Side-chain replacements in an antibody Fv against an Amycolatopsis protein

A tryptophan lies on the face of a beta sheet, with valine and threonines to one side and arginines and acidic residues to the other. This is our site on the carboxypeptidase regulatory-like domain-containing protein of Amycolatopsis. All structures and changes in binding described here are predictions, and none has been measured.

Target sequence: MLFALEPADPDIEVLKACGYREPAVARGDERTRSITFEGASRTVVLTVTPTSGGLVRVDGWLTPPAALPVELRTPDGPVATSSDERGRFAFDQVGRGTVQLVVRDNGTTLTPSIVV

Starting Fv: VH: EVQLQQSGPELVKPGASVKISCKASGYDFTEYTMNWVKQSPEKSLEWIGEMLTIAGMVTYNQNFKAKATLTVDQSSSTAYMQLKSLTSEDSAVYYCARSAPHGRDDSYHAMDVWGTGTTVTVSS VL: DIQMTQSPASLSASVGATVTITCRTSENIKNKLAWYQQRQGKSPQLLVYAASNLADGVPSRFSGSGSGTQYSLKINSLQSEDVARYYCQHYYSIPTTFGGGTQLEIK

Backbone model:
Amino acid sequence: MLFALEPADPDIEVLKACGYREPAVARGDERTRSITFEGASRTVVLTVTPTSGGLVRVDGWLTPPAALPVELRTPDGPVATSSDERGRFAFDQVGRGTVQLVVRDNGTTLTPSIVV
Amino acid sequence: EVQLQQSGPELVKPGASVKISCKASGYDFTEYTMNWVKQSPEKSLEWIGEMLTIAGMVTYNQNFKAKATLTVDQSSSTAYMQLKSLTSEDSAVYYCARSAPHGRDDSYHAMDVWGTGTTVTVSS
Amino acid sequence: DIQMTQSPASLSASVGATVTITCRTSENIKNKLAWYQQRQGKSPQLLVYAASNLADGVPSRFSGSGSGTQYSLKINSLQSEDVARYYCQHYYSIPTTFGGGTQLEIK
């Protein structure tokens, strides 16, 4: 009896961080920062903006543009939304800590975990 | 006061290239996207593309992908558009226009501030 | 690409009149619609976003309405400074597209 080896999961793409940017600020306010993630078929930009109460807002930009389900895995559990037809999405009031974005198309696209 | 100041008019020959600048002031340049729009008598207003200024990432209208190159200099709060291989059909007024990056309302894609416009005339 | 059909192409009305400009779309744009005013020799200015919300500083005599594939811009109590070209635009999908414009004149 031969064991069938499961092929590598072709439906999962793990993006790689390839850019990080923190814009200059004239004084001590915490800044909006961006992280760019790239893969073979898709690029994602996340921006992290501090908000009141020690929380952040996470905004996202998908290219190629598409309206897709998106989920942010957070220390407080997953939060789900959808990108619009221009590939834009947002998560309000995200707790600080380690997060991971999940984009669902016919397969699954993951970012590495990042700290917000 | 929010302003988008564009470079002055250009008179160019067919086949040349031109680079138009759009200098932003009065707001945080990296918190908005920058759009470019062509205004011509034949086709009125056409969207060329948008720049996510914080990341330098561009989404093009497919019709302009071979014609236009959008770039940004974040340190000077300036967006640029280069048009190449110019023909008389490229004669137009070109605008930069910002749109809100996102928001709790639906305005985040509307172009709330427009540049001063740059007239490009291709002599043939 | 979503087609944006504005009507009328031009109109003329007296000061104090009420005018309506319409914009039809080739598919449902889910109220992702803006109206712009462009005065002669000037850059466009945002009047309305999300079909019905006035942009900051726009006089209340302007109003936007509609849904789905049919939208309108209404100008009450027309003023002489309202002479301009008016454009609708969807921002629902890529590419974003504009209507052909409506030239408004005073009789």
């Amino acid at each position: 009896m031969l064991f069938a080896l499961e092929p590598a999961d072709p439906d999962i793409e793990v993006l790689k961080a390839c850019g990080y940017r923190e814009p200059a600020v004239a004084r001590g306010d915490e800044r909006t920062r961006s992280i760019t993630f790239e893969g073979a078929s898709r690029t994602v930009v996340l921006t992290v903006t501090p908000t009141s109460g020690g929380l952040v807002r996470v905004d996202g930009w998908l290219t190629p543009p598409a309206a897709l389900p998106v989920e942010l895995r957070t220390p407080d559990g997953p939060v789900a939304t959808s990108s619009d037809e221009r590939g834009r999405f947002a998560f309000d009031q995200v707790g600080r800590g380690t997060v991971q974005l999940v984009v669902r198309d016919n397969g699954t696209t993951l970012t590495p975990s990042i700290v917000v | 006061e929010v302003q988008l100041q564009q470079s002055g008019p250009e008179l160019v020959k067919p086949g040349a290239s031109v680079k138009i600048s759009c200098k932003a002031s009065g707001y945080d340049f990296t918190e908005y996207t920058m759009n470019w729009v062509k205004q011509s008598p034949e086709k009125s207003l056409e969207w060329i593309g948008e720049m996510l200024t914080i990341a330098g990432m561009v989404t093009y209208n497919q019709n302009f992908k071979a014609k236009a190159t959008l770039t940004v200099d974040q340190s000077s709060s300036t967006a640029y558009m280069q048009l190449k291989s110019l023909t008389s059909e490229d004669s137009a007024v070109y605008y930069c226009a910002r749109s809100a990056p996102h928001g709790r309302d639906d305005s985040y894609h509307a172009m709330d501030v427009w540049g001063t416009g740059t007239t490009v005339t291709v002599s043939s | 690409d979503i087609q944006m059909t504005q009507s009328p192409a031009s109109l003329s009305a007296s000061v104090g009149a009420t005018v309506t400009i319409t914009c039809r779309t080739s598919e449902n744009i889910k109220n992702k619609l803006a109206w712009y005013q462009q005065r002669q020799g000037k850059s466009p200015q945002l009047l309305v976003y999300a079909a019905s919300n006035l942009a900051d500083g726009v006089p209340s005599r302007f109003s936007g309405s509609g849904s789905g594939t049919q939208y309108s811009l209404k100008i009450n109590s027309l003023q002489s400074e309202d002479v301009a070209r008016y454009y609708c635009q969807h921002y629902y999908s890529i590419p974003t597209t504009f209507g052909g414009g409506t030239q408004l004149e005073i009789k």

HC and LC mark the antibody's heavy and light chains, each numbered sequentially, without an antibody scheme. Residues lacking a prefix belong to the target.

At the start, HC T33, HC E50, HC L52 and HC M57 surround the tryptophan, W61. HC E50 also forms salt bridges with R86 and R88, while HC I54 rests on S34 and T47. CDR-H3 reaches R57, D59 and R88, and CDR-L3 meets the loop carrying E85 and R86.

The first variant, HC T30Q/L52I, scores far below the starting design. HC T30 only grazes R21, whereas HC L52 lies against V45 and W61. A beta-branched isoleucine may fit poorly there, but the variant has no reliable modelled pose, and the two replacements cannot be separated.

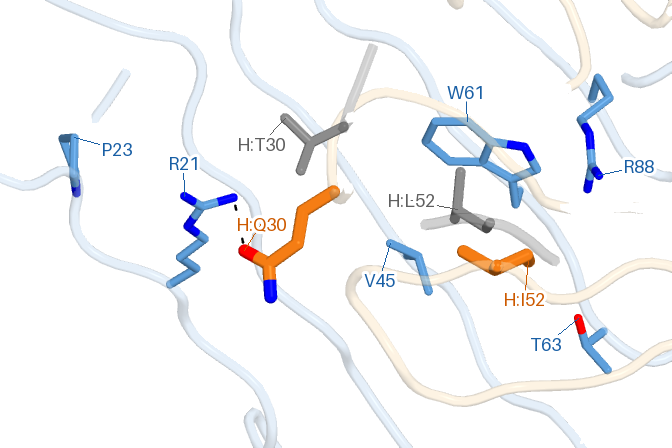
HC T30Q/L52I near R21, V45 and W61, with old side chains gray, new ones orange and target residues blue. Only one of the repeated predictions is pictured each time, with dashes for its possible hydrogen bonds; some don't hold up in repeat predictions, and the text doesn't count them.

With HC Y108F, computed binding is essentially unchanged. Neither ring holds a steady target contact from this CDR-H3 position, so the hydroxyl seems dispensable at this stage. The starting design remains the current lead.

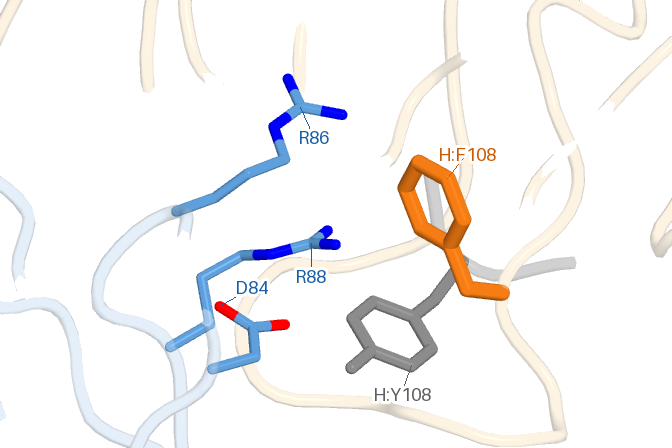
HC Y108F beside D84, R86 and R88.

HC D28T/H109N is expected to be a stronger binder. In CDR-H3, a histidine leaning on R88 gives way to an asparagine that hydrogen-bonds to both R86 and R88, and an amide oxygen is a natural acceptor for arginine. HC position 28, in CDR-H1, makes no steady contact either way, and the framework's HC Q74 stops packing against R21. The asparagine is the likelier cause, though it is not tested alone. Both replacements are carried forward.

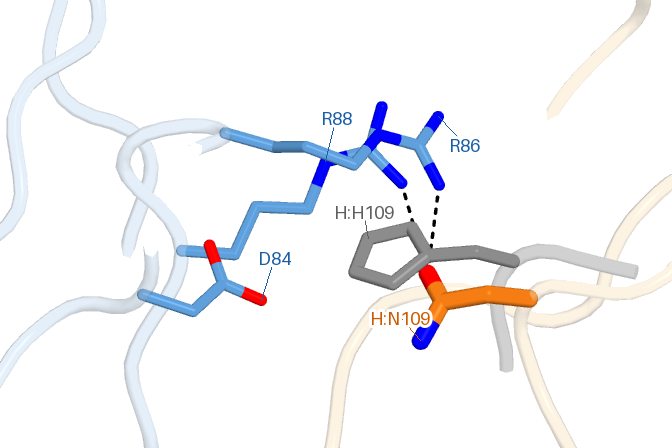
HC H109N with D84, R86 and R88.

Computed binding goes down with LC Y92S. The CDR-L3 tyrosine lies against E85 and hydrogen-bonds to it, while serine hardly reaches E85 or R86. LC K32 gains a salt bridge to D84, but the heavy chain loses some packing on W61 and R88, suggesting that the tyrosine helps seat the whole Fv. It is retained.

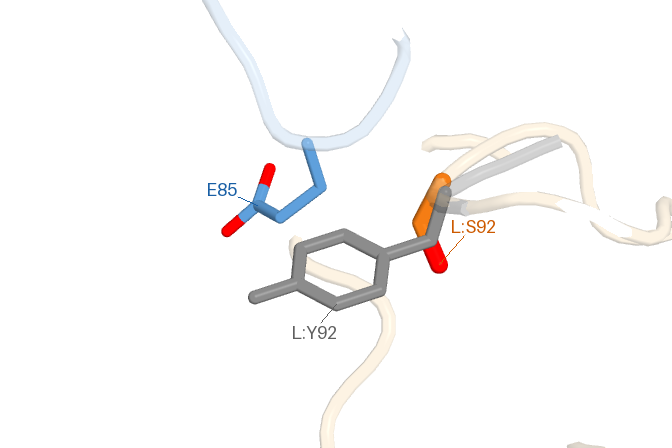
LC Y92S next to E85.

HC P101Y scores above the current lead and takes its place. The proline has no lasting contact, whereas the tyrosine reaches W61. Backbone hydrogen bonds also appear from HC G103 to D59 and from LC Y91 to R86. The added aromatic surface probably helps, and removing proline may let CDR-H3 settle differently.

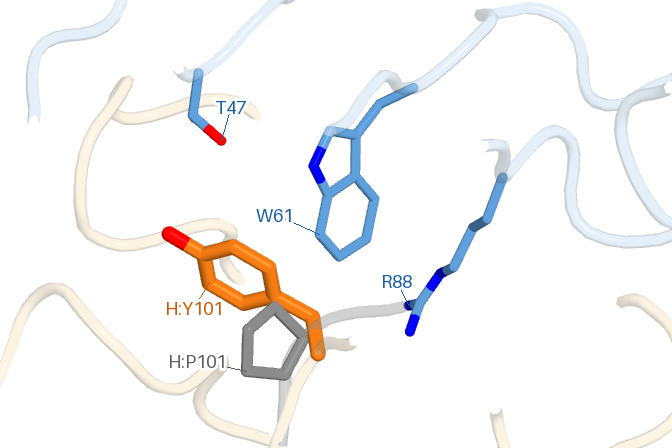
HC P101Y among T47, W61 and R88.

The variant HC H102R/G103V is more likely to bind, by the model. The histidine by now only brushes D59; arginine forms a salt bridge with it and hydrogen-bonds to T32 and T49, despite the like charge of nearby R57. Valine trades glycine's backbone bond to D59 for packing against R88, F89 and A90.

Around them, HC Y101 now meets T47, HC R104 pairs with D92 and HC Y108 hydrogen-bonds to D84, although LC Y91 loses its backbone bond. Broader coverage of the sheet plausibly explains the gain, with neither replacement isolated. Both join the current lead.

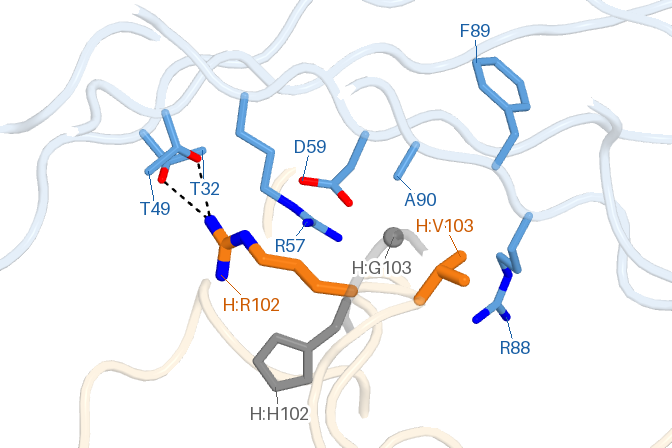
HC H102R/G103V with T32, T49, R57, D59, R88, F89 and A90.

HC E50D/R104K is expected to be a much weaker binder and is dropped. The CDR-H2 aspartate keeps the salt bridges to R86 and R88 but, one methylene shorter, loses glutamate's packing on W61. Lysine gives up arginine's salt bridge to D92 and only skims that residue and R57, and HC Y101 leaves T47. Both charges are conserved, so reach and shape appear to matter at one or both positions.

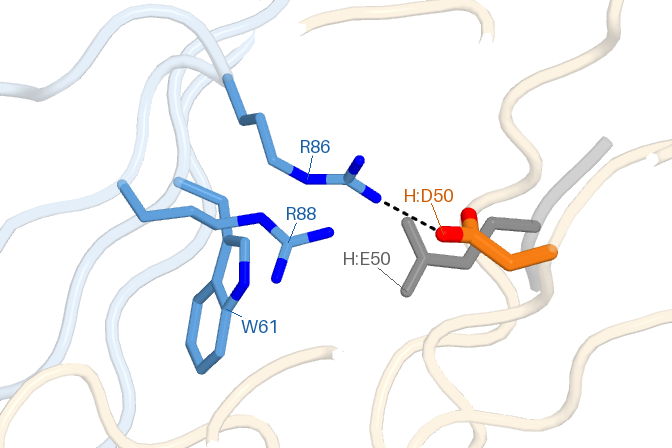
HC E50D facing W61, R86 and R88.

HC L52F/V103A scores below the current lead. Phenylalanine touches V45 and W61 as leucine does, yet HC T33 and HC E50 come away from W61, perhaps displaced by the larger ring. Alanine keeps R88 and F89 but falls short of A90, and HC R102 loses its bond to T32. Either crowding or underfilling could be responsible, and neither replacement is kept.

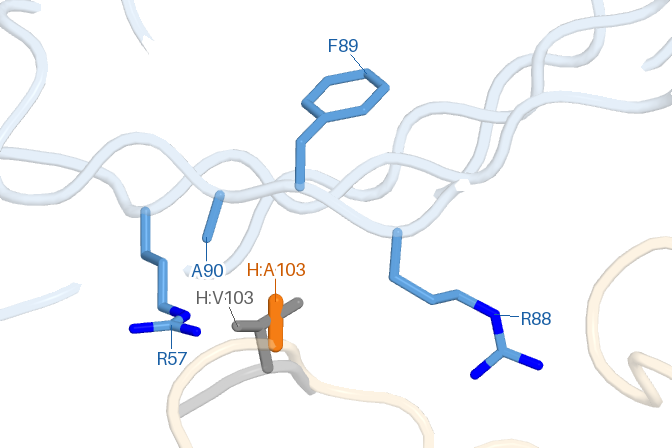
HC V103A near R88, F89 and A90.

Combining HC A55V with LC Y92V makes the Fv less likely to bind, by the model. HC position 55 contacts V45 with either side chain. The light-chain valine loses tyrosine's hydrogen bond and packing with E85, echoing the earlier serine and making it the more obvious suspect. LC K30 picks up a salt bridge to E85 and HC R104 bonds to the A90 backbone, but CDR-H3 lets go of T32, T47 and T49. The current lead stands.

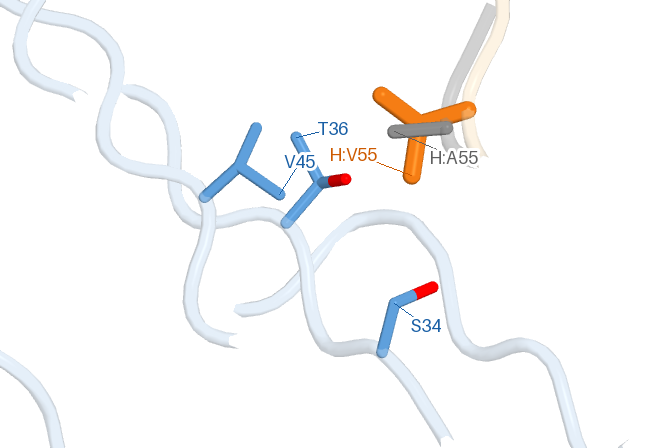
HC A55V alongside S34, T36 and V45.

For HC I54K with LC I94V, computed binding goes down sharply. HC I54 lies across T32, S34 and T47; lysine shifts to T32 and R33, bonding to the T32 backbone. CDR-H3 also loses contacts with T32 and T47. Since the light-chain valine preserves packing on P65 and R86, the lysine seems the more disruptive change. Both isoleucines stay.

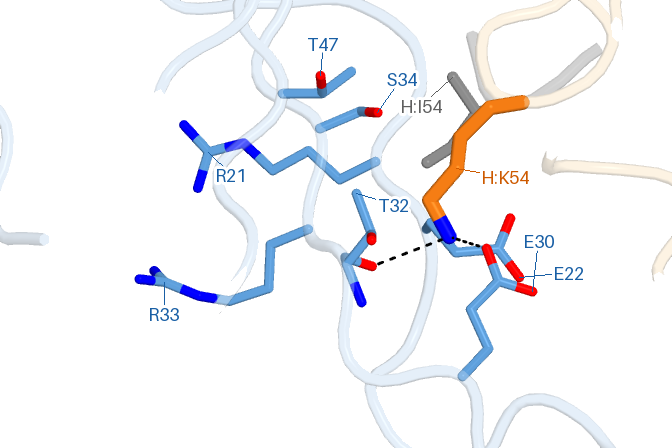
HC I54K near T32, R33, S34 and T47.

HC E50L together with LC S93F scores far below the current lead and is discarded. The model finds no dependable placement, so there are no new contacts to read. LC S93 is only marginally in touch with E85 and R86, while HC E50 pairs with R86 and R88. Leaving those arginines without their carboxylate is a plausible cause, though the bulky phenylalanine may contribute.

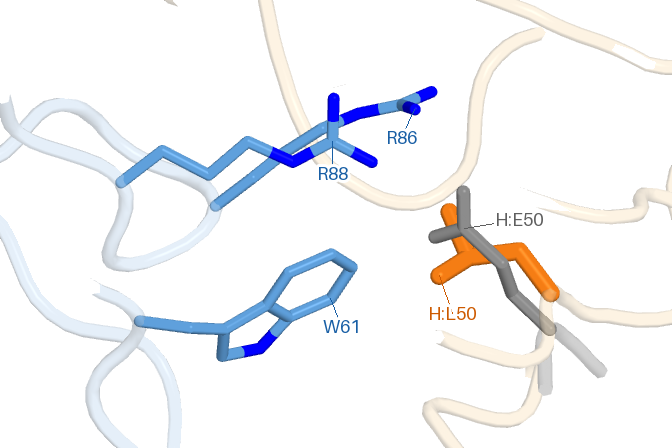
HC E50L with W61, R86 and R88.

HC I54S on its own is much less likely to bind, by the model. Serine hydrogen-bonds to S34 but surrenders isoleucine's packing across T32, S34 and T47. Although these residues are polar, the threonines also offer methyl groups, and covering them appears to be worth more than the hydrogen bond. The current lead is unchanged.

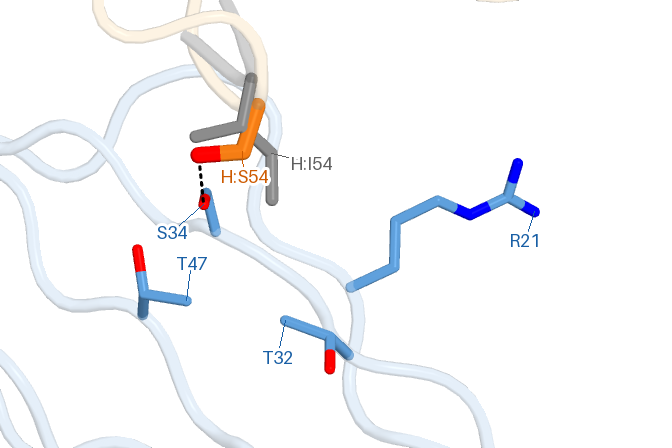
HC I54S beside T32, S34 and T47.

Pairing HC I54E with LC Y91E gives what is expected to be a far weaker binder. The heavy-chain glutamate retains only the S34 contact, and the light-chain one, like the tyrosine before it, scarcely meets R86. Heavy-chain contacts with W61, T32 and D84 are lost elsewhere. The pair is set aside, and the result again fits a need for hydrophobic bulk at HC position 54.

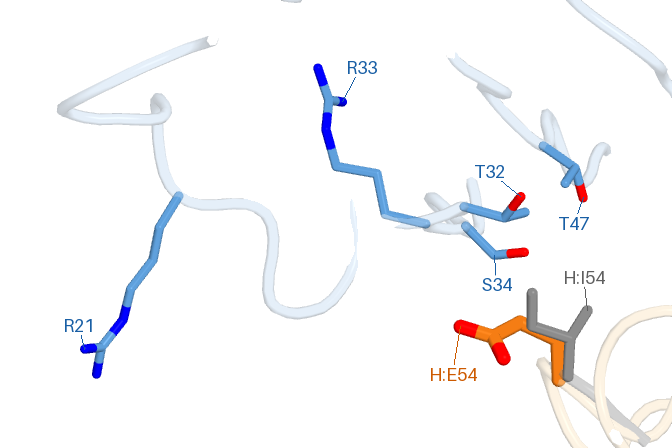
HC I54E among T32, R33, S34 and T47.

Computed binding falls with HC T30S plus LC Y91D, so neither is adopted. Serine loses the hydrogen bond that HC T30 now makes to E30. Aspartate forms salt bridges to R86 and R88, where tyrosine makes only a glancing contact with R86. However, HC E50 loses its own bridge to R88, and CDR-H3 slips from T32 and T47 while gaining a backbone bond to R57. The new carboxylate may simply compete for arginines that already have a partner.

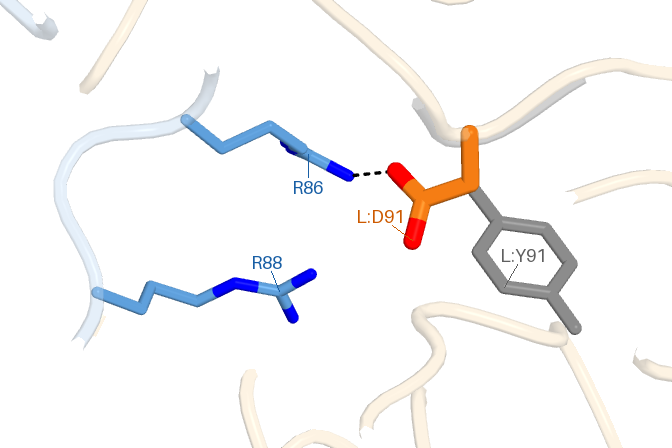
LC Y91D next to R86 and R88.

HC Y101R/R102V scores about level with the current lead, which is kept. At HC position 101, arginine hydrogen-bonds to T47 in place of tyrosine's packing. Valine at HC position 102 forfeits the D59 salt bridge and the bonds to T32 and T49. HC V103 gains a backbone bond to R57 but leaves F89, and HC R104 loses its bridge to D92. The contacts do not explain why these losses cost so little.

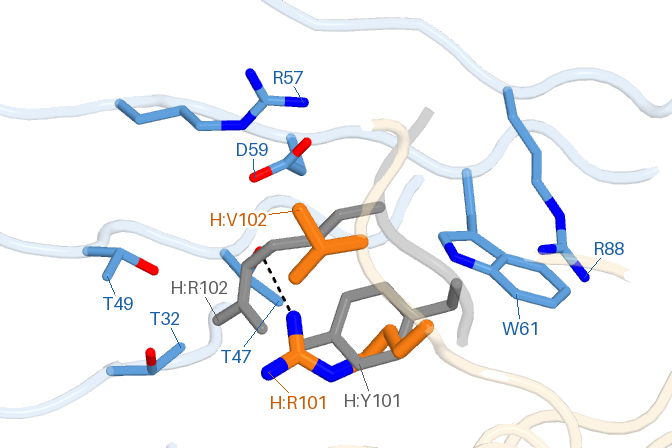
HC Y101R/R102V with T32, T47, T49, R57 and D59.

The best design overall carries HC D28T/P101Y/H102R/G103V/H109N with the original light chain. It is expected to be a much stronger binder than the start, and its interface is modelled with confidence.

Final Fv: VH: EVQLQQSGPELVKPGASVKISCKASGYTFTEYTMNWVKQSPEKSLEWIGEMLTIAGMVTYNQNFKAKATLTVDQSSSTAYMQLKSLTSEDSAVYYCARSAYRVRDDSYNAMDVWGTGTTVTVSS VL: DIQMTQSPASLSASVGATVTITCRTSENIKNKLAWYQQRQGKSPQLLVYAASNLADGVPSRFSGSGSGTQYSLKINSLQSEDVARYYCQHYYSIPTTFGGGTQLEIK

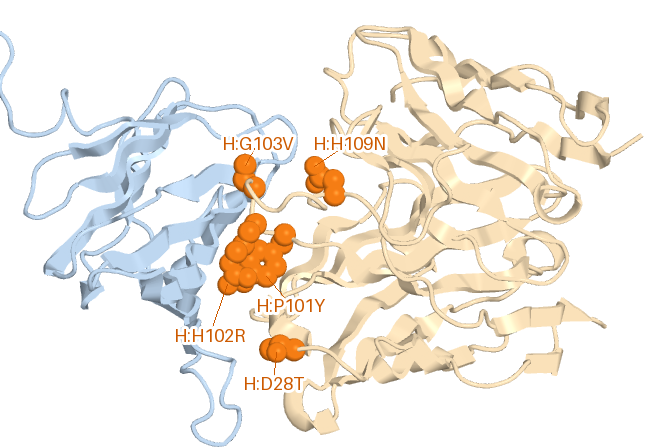
The final complex, with the target pale blue, the Fv pale orange and side chains that differ from the start as orange spheres.

Against this target, the predictions favor a hydrophobic cover over V45 and W61, supplied by HC L52, HC A55 and HC M57, with HC I54 extending it across T32, S34 and T47. They favor glutamate at HC position 50, long enough to touch W61 while pairing with R86 and R88, and tyrosine at LC position 92 against E85. In CDR-H3, the preferred combination has a large side chain at HC position 101 reaching T47, valine at 103 over R88, F89 and A90, and asparagine at 109 by R86. HC R102 and HC R104 complement D59 and D92, although one variant loses both bridges at no clear cost.

The clearest things to avoid are a polar side chain at HC position 54 and a small one at LC position 92. On the less direct evidence of paired replacements, the predictions also disfavor shortening or neutralizing HC E50, reshaping HC L52, putting a charge at HC position 54 and adding an acid at LC position 91.